Designing a minibinder for (5-formylfuran-3-yl)methyl phosphate synthase

A tyrosine sits beside a histidine at the end of a helix in the target, bacterial (5-formylfuran-3-yl)methyl phosphate synthase. A 73-residue helical minibinder is edited against this surface, and each step is compared with the current lead, the best design up to that point. Every structure and change in binding here is computed, not measured.

Target: MKVLISVVSLEEASIAIEGGADILDIKNPGEGSLGAQFAPTLLEIAALAKHYKTKCSAAIGDLGDKAGTASLAAYGAATMGMDYVKAGIVSPDQDNALHLASQIVKAVKSADKQIQAVIAGYADFRKTKNLSYHVILEVAHRAKADVVMLDTLIKDGTNLFDNLSLDEVREFVEKGHDLGMQVALAGSLNVTHLEMLTETGVDVIGIRGAVCSNNDRSSFLDKEKLVEFLAEANKCMNLM

Starting binder: SEEEAEQVDRTILALIRARAELRRQRDSNGELAELLQAQIDPIVAQFFALLEANPDDGPGAGERRRERLRRLS

Predicted complex (target, then binder):
């Protein structure tokens, strides 16, 4: 299980690398759950990550329509030194979601076949009226994504396990693997979730709020919290 | 050399920290901070461009660089 740390600046990226993050996730919290960061910032963080041989991921938005715009965003991010390009699908229509996800994956692979395309759905789909994780699995698979992911769309103090049972999370991971994809999970995760997450066999977990000041994802990345979180994650994986 | 590699990592940390500090001081010394930021942003960009153009990629280079970063911070 690898740990992805969401960062919003070059300073946070250096802290996350120092702390031993497996993957840097470049986000803009001001533009949503998977908000896109500005291109100059993406380029700087990617250069830092390349120097330290740390994997780098860019979020390109919580996307509902305008597949042409999404295609350009995916291609742009893919040309900036990313190892992963990640898009959230907020369309309630499966055919539109499949078209959107397919154009995103094609754009990423057109830039470089080695770059991993990540298609994300939302664990809080029932209250946000988005596609269920069952449909997102099918959409990601048919779009030929490398990674399928669940996050939470609404940051209301609830986490992944407030929105899905452990059995539902297990099912998501198992089916994602059965379809030949890696699986990523996020959504206000913290140290108390580590044992459950490790047991599911999930490939990647995404963290930010739990390692920020005051457990606030809009505040600053806290080096001490990050180091402690990663130490606990390593202990949990070694015990399993 | 190890001495040269350490100086590169010290320079990286110094540039990152200096720019972050200038951005934090904008409200109290906005005009001066903006002038200094305009000088440092191109230097940071040029430095990272040089790092990409001349990678030192021996076995385990990434782990050695990450270990140095931890030690220097």
């Amino acid at each position: 299980m690898k740990v992805l740390i969401s960062v919003v600046s070059l300073e946070e990226a250096s802290i996350a690398i120092e702390g031993g993050a497996d993957i840097l996730d470049i986000k803009n919290p001001g533009e949503g759950s998977l908000g896109a960061q500005f291109a100059p910032t993406l380029l700087e963080i990617a250069a830092l990550a390349k120097h330290y041989k740390t994997k780098c991921s860019a979020a390109i938005g919580d996307l509902g329509d305008k597949a042409g715009t999404a295609s350009l965003a995916a291609y742009g991010a893919a040309t900036m030194g990313m190892d992963y390009v990640k898009a959230g699908i907020v369309s309630p229509d499966q055919d539109n979601a499949l078209h959107l996800a397919s154009q995103i994956v094609k754009a990423v692979k057109s830039a470089d076949k080695q770059i991993q395309a990540v298609i994300a759905g939302y664990a809080d789909f029932r209250k946000t009226k988005n596609l269920s994780y069952h449909v997102i699995l099918e959409v990601a698979h048919r779009a030929k994504a490398d990674v399928v992911m669940l996050d939470t769309l609404i940051k209301d103090g609830t986490n992944l396990f407030d929105n899905l049972s452990l059995d539902e999370v297990r099912e998501f991971v198992e089916k994602g693997h059965d379809l030949g994809m890696q699986v990523a999970l996020a959504g206000s995760l913290n140290v108390t979730h580590l044992e459950m997450l490790t047991e599911t066999g999930v490939d990647v977990i995404g963290i930010r709020g739990a390692v920020c000041s005051n457990n606030d994802r809009s505040s600053f990345l806290d080096k001490e919290k990050l180091v402690e979180f990663l130490a606990e994650a390593n202990k949990c994986m070694n015990l399993m | 050399s190890e001495e040269e590699a350490e100086q590169v990592d010290r320079t990286i940390l110094a540039l990152i920290r200096a720019r972050a500090e200038l951005r934090r001081q904008r409200d109290s010394n906005g005009e001066l901070a903006e002038l200094l930021q305009a000088q440092i942003d191109p230097i940071v960009a040029q430095f990272f461009a040089l790092l990409e153009a001349n990678p030192d990629d021996g076995p385990g280079a990434g782990e050695r660089r990450r270990e140095r970063l931890r030690r220097l911070s």

Step 1. The starting binder has no reliable placement on the target, so its L15, in helix 1, has no known partners. How is predicted binding affected by L15F?

Result: Positively, and the edit is kept. F15 makes no consistent contact with the target, so the contacts do not explain the gain.

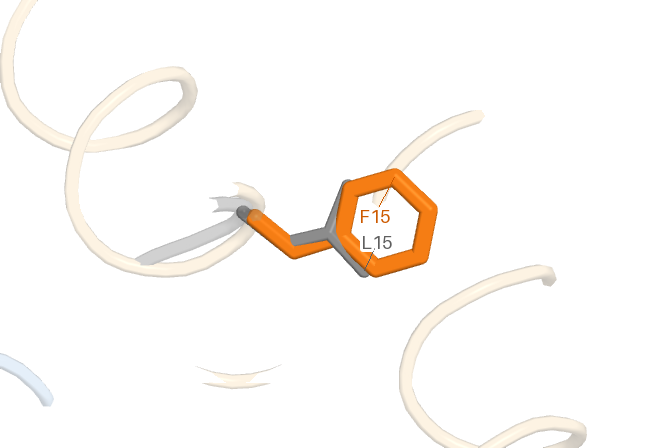
L15F, with no target residue near enough to draw; close-ups show old side chains in gray, new ones in orange and target residues in blue. Throughout, dashed lines are the polar contacts of just the one model drawn; only those that persist from model to model count as bonds in the text.

Step 2. Binder L51, in helix 2, rests against target A47 and H51. Does L51A improve predicted binding over the current lead?

Result: No, it declines, and the binder's placement becomes uncertain. Alanine is probably too short to cover the surface that leucine reaches.

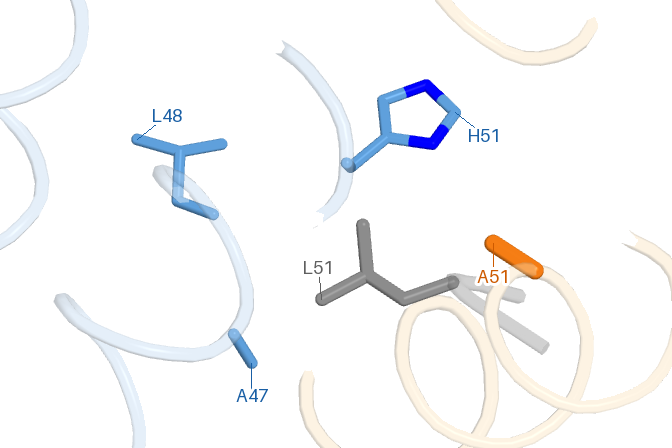
L51A beside target A47, L48 and H51.

Step 3. Binder I16, in helix 1, touches target L10, E11 and L48. In helix 3, R65 lies against target H51 and Y52, near the like-charged K53, and R66 against I17 and Y52. The two arginines hydrogen-bond to the target backbone from H51 to K53. After I16K, R65H and R66Y, is the binder expected to bind more or less avidly?

Result: Much less avidly, it seems, with no dependable binding position. A charge among leucines or the loss of backbone hydrogen bonds could each be costly, but their effects cannot be separated.

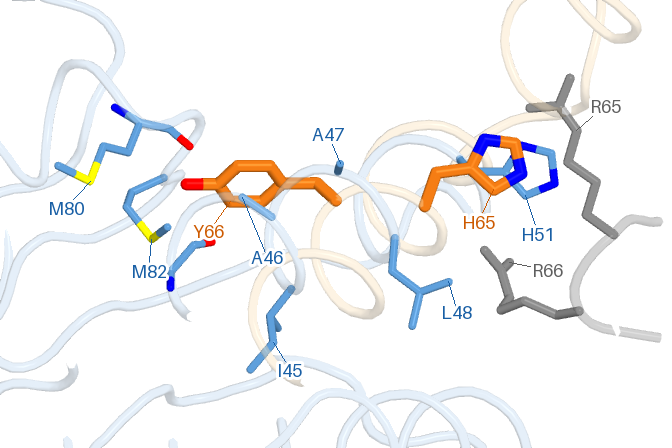
R65H and R66Y laid onto the earlier design's pose, with target residues including A47, L48 and H51.

Step 4. Binder F48, in helix 2, covers target L43, E44 and A47. In helix 3, G62 grazes Y52 and K53, and L69 meets I17, E18 and Y52. Do F48L, G62F and L69M improve the modelled fit?

Result: No, predicted binding worsens and the placement is unclear. A ring replacing glycine may crowd the interface, though any of the three edits could be responsible.

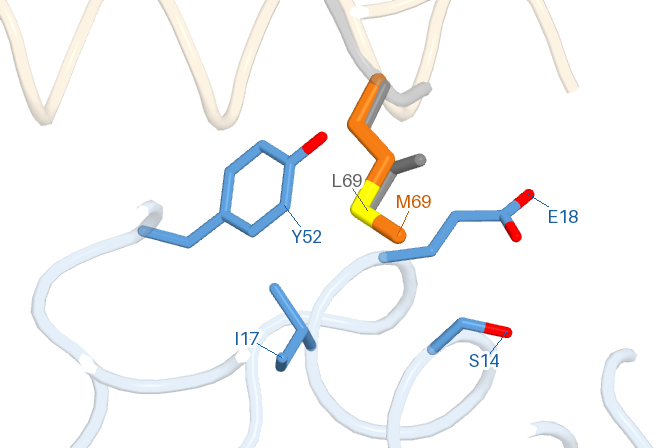
L69M beside target S14, I17, E18 and Y52.

Step 5. Binder Q25 (helix 1) and R64 (helix 3) have no regular target partners, while F48 covers target L43, E44 and A47. How is predicted binding affected by Q25L, F48K and R64E?

Result: It isn't, really, and the current lead stays. None of the new residues holds a contact, and binder F47 loses target E44 and L48. Binder R23 gains a salt bridge to E11 and binder L51 reaches L48, which may compensate.

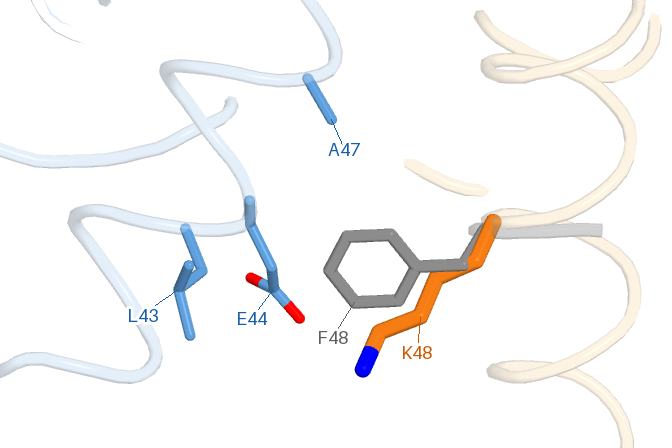
F48K beside target L43, E44 and A47.

Step 6. Binder R19, in helix 1, forms a salt bridge with target E44. Compared with the current lead, does the R19Y version have better predicted binding?

Result: Yes, and the edit is carried forward. Y19 hydrogen-bonds to E44 and lies against both it and L10, while binder D57 gains a salt bridge to target K53. A less polar side chain may suit the neighborhood of L10.

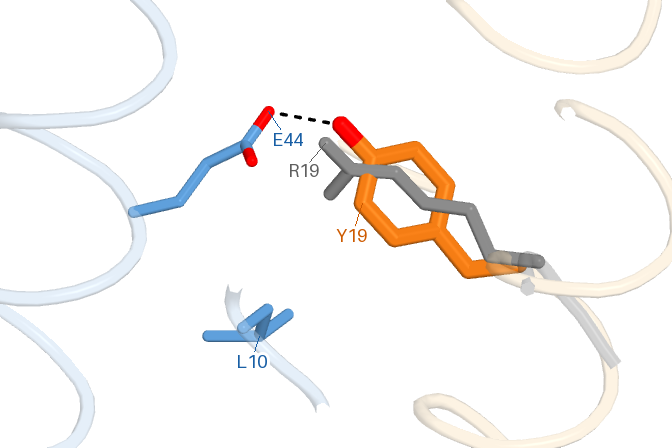
R19Y beside target L10 and E44.

Step 7. Binder L69 sits against target I17, E18 and Y52. After L69F, is modelled binding more or less avid?

Result: Less avid, it seems. F69 keeps those partners and adds S14, and binder S73 hydrogen-bonds to target K223. However, binder D9 loses its hydrogen bond to H51 and its packing against Y52. The larger ring may shift the neighboring helix, so extra contacts need not mean a better fit.

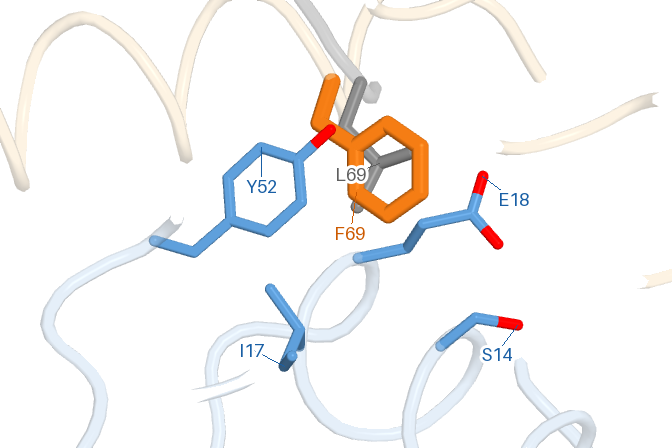
L69F beside target S14, I17, E18 and Y52.

Step 8. Binder L51 now touches target A47, L48 and H51. Does L51W improve complementarity?

Result: No, predicted binding worsens sharply, and the binder has no clear placement. With alanine also faring worse, the site appears to favor a medium-sized side chain.

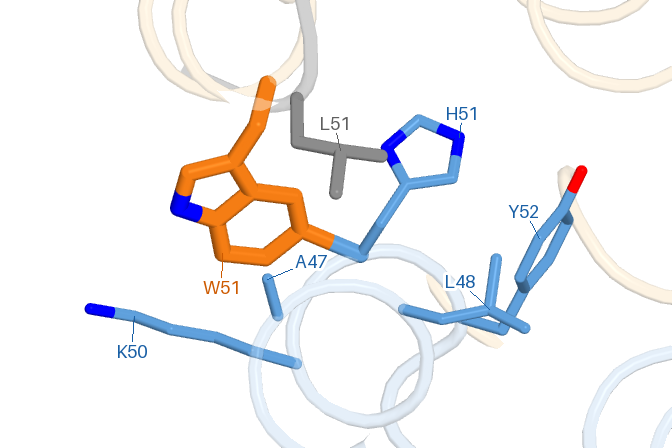
L51W beside target A47, L48, K50, H51 and Y52.

Step 9. Binder D9, in helix 1, hydrogen-bonds to target H51 and Y52 and rests against the tyrosine. How is predicted binding affected by D9F?

Result: Very negatively, leaving the pose in doubt. Phenylalanine cannot make those hydrogen bonds, and its bulk probably fits poorly beside the two target rings.

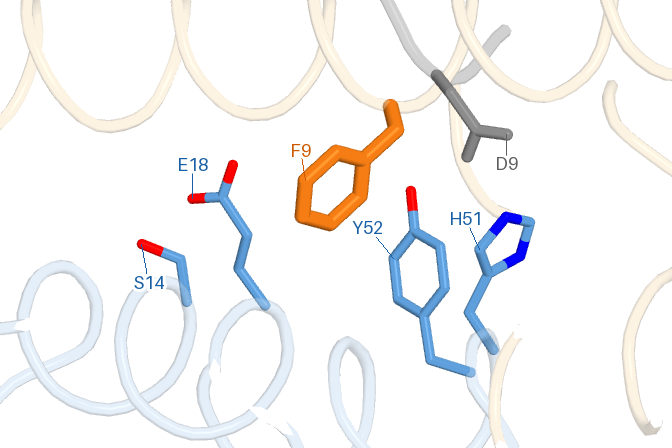
D9F beside target S14, E18, H51 and Y52.

Step 10. One turn along, binder I12 leans on target H51. Does I12Y improve predicted binding over the current lead?

Result: No, it declines steeply, and no trustworthy pose emerges. The space next to H51 is likely too tight for tyrosine.

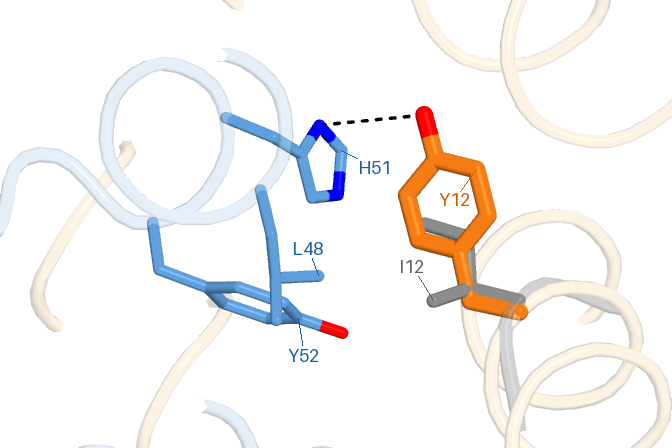
I12Y beside target L48, H51 and Y52.

Step 11. Binder L69 still contacts target I17, E18 and Y52. After L69H, is the binder expected to bind more or less avidly?

Result: Less avidly, apparently. H69 hydrogen-bonds to S14 and touches S14, E18 and Y52, but loses I17; binder S73 settles against E18. As with phenylalanine, a flat ring seems to suit this spot less well than leucine, even with an added hydrogen bond.

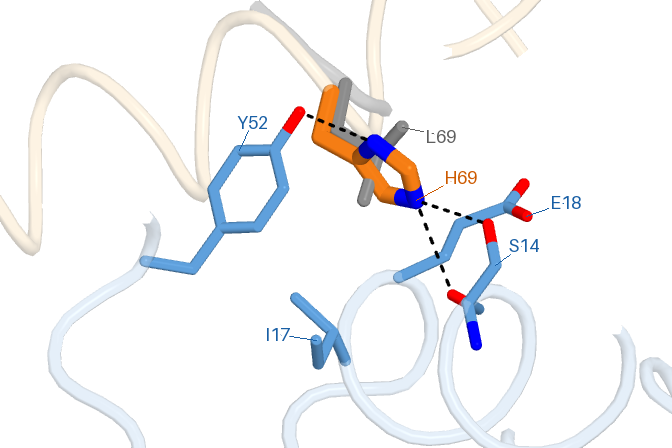
L69H beside target S14, I17, E18 and Y52.

Step 12. Binder Y19 engages target L10 and E44. R70, in helix 3, lies against target E18 and hydrogen-bonds to its backbone, and the terminal S73 also hydrogen-bonds to E18. Do Y19H, R70Y and S73Y improve the modelled fit?

Result: No, predicted binding is far worse and the placement unreliable. Two tyrosines may crowd E18, but the edit at 19 could matter as well.

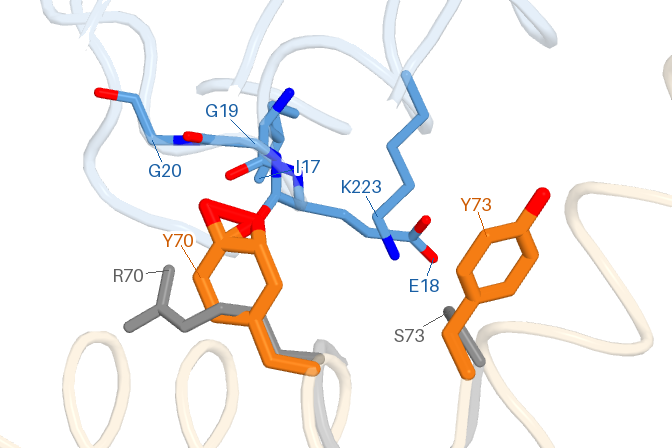
R70Y and S73Y beside target I17, E18, G19, G20 and K223.

Step 13. Binder Y19 touches target L10 and hydrogen-bonds to E44, whereas S28 (helix 1) and G58 (a loop) have no lasting target contacts. How is predicted binding affected by Y19I, S28A and G58E?

Result: Very positively, and all three edits are kept. I19 only brushes L10, and A28 and E58 stay clear of the target. Binder R23 now forms a salt bridge with target E44, V44 rests against that same glutamate, and S73 hydrogen-bonds to K223. D9 loses its bond to H51 and its packing on Y52, and R65 is no longer near K53. The smaller residue at 19 may let R23 reach E44, but no single edit can take the credit.

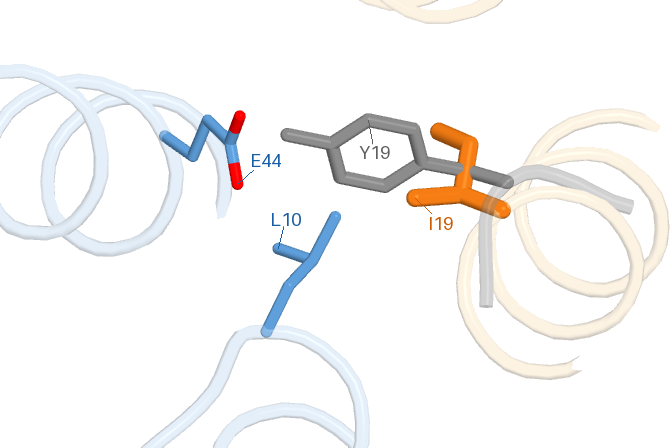
Y19I beside target L10 and E44.

Step 14. Binder L69 again meets target I17, E18 and Y52. Does the L69V version have better predicted binding than the current lead?

Result: No, it is on a par, and leucine stays. V69 retains E18 and Y52 but loses I17, and binder I16 loses E11. The position appears to tolerate a smaller aliphatic side chain better than a ring.

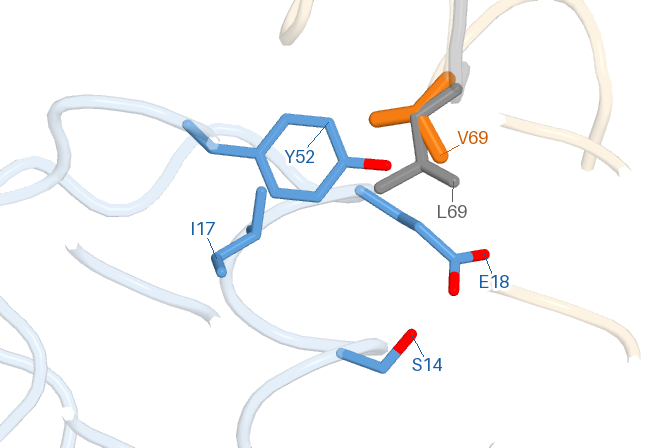
L69V beside target S14, I17, E18 and Y52.

Step 15. Binder I16 nestles among target L10, E11, S14 and L48. After I16T, is modelled binding more or less avid?

Result: Less avid, it seems. T16 reaches only L10. Threonine is branched like isoleucine but shorter and more polar, so it probably fills this partly hydrophobic patch poorly.

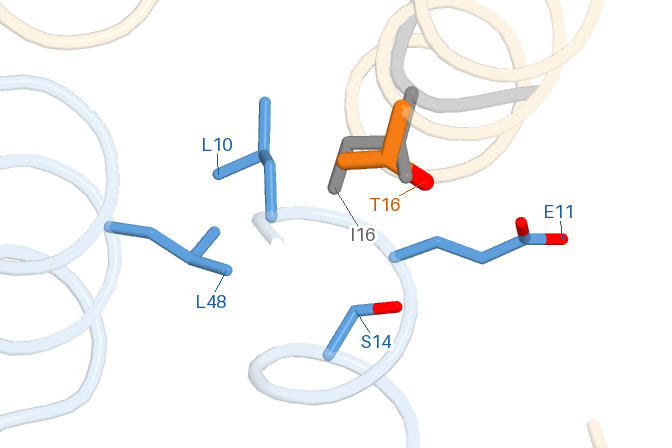
I16T beside target L10, E11, S14 and L48.

Step 16. Binder E34 (helix 2) and P55 (a loop) have no persistent target contacts, while S73 touches target E18 and hydrogen-bonds to it and to K223. Do E34P, P55A and S73K improve complementarity?

Result: Yes, predicted binding improves, and the edits are kept. None of the new residues holds a target contact. Binder E63 gains contact with K53 and R70 with G20, while I12 loses Y52. The contacts offer no clear explanation, and the three edits cannot be judged separately.

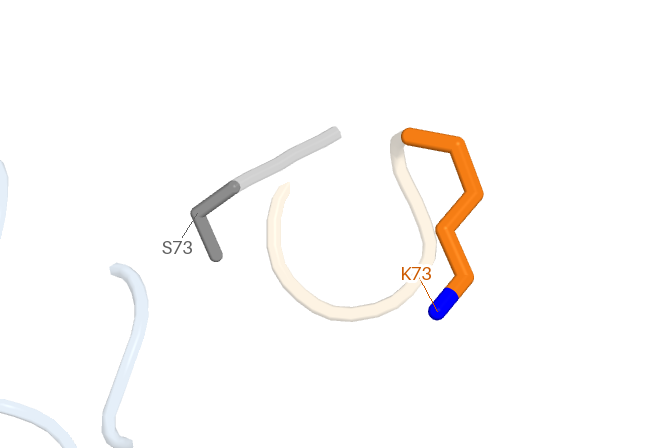
S73K, with the old binder laid onto the new pose and no target residue near enough to draw.

This last design is the best overall, with a confidently modelled interface and far better predicted binding than the start. It carries L15F, R19I (by way of tyrosine), S28A, E34P, P55A, G58E and S73K.

Final binder: SEEEAEQVDRTILAFIRAIAELRRQRDANGELAPLLQAQIDPIVAQFFALLEANADDEPGAGERRRERLRRLK

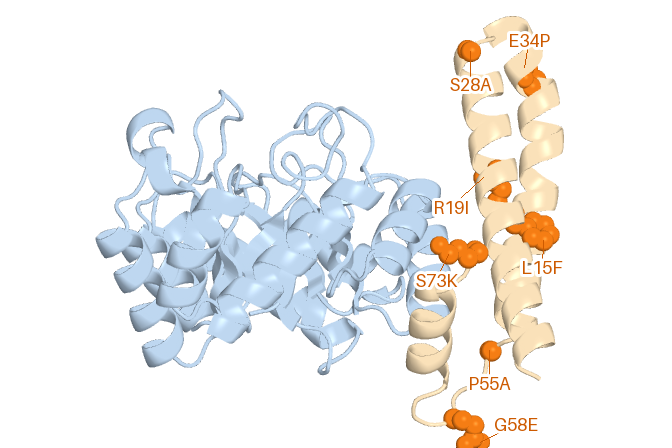
The final complex, with the target in pale blue, the binder in pale orange and side chains that differ from the start as orange spheres.

The predictions favor aliphatic side chains at the center of this interface: binder I16 against target L10 and L48, I12 and L51 against target H51, and leucine or valine at 69 against Y52. Binder F47 and F48 add packing along the target's L43 to L48 stretch, although F48 can be replaced without predicted loss in one combination.

Around that center, the predictions favor polar partners. Binder D9 hydrogen-bonds to target Y52, and R65 and R66 to the backbone from H51 to K53. R23 and R24 pair with target E44 and E11, and R70 lies over E18 and G20. Of these, only position 9 is tested alone.

The modelled outcomes argue against aromatic rings at binder positions 9, 12, 51 and 69, and against shrinking 51 to alanine or 16 to threonine. The gains come from leaving that center intact and editing residues at its edge or away from the target.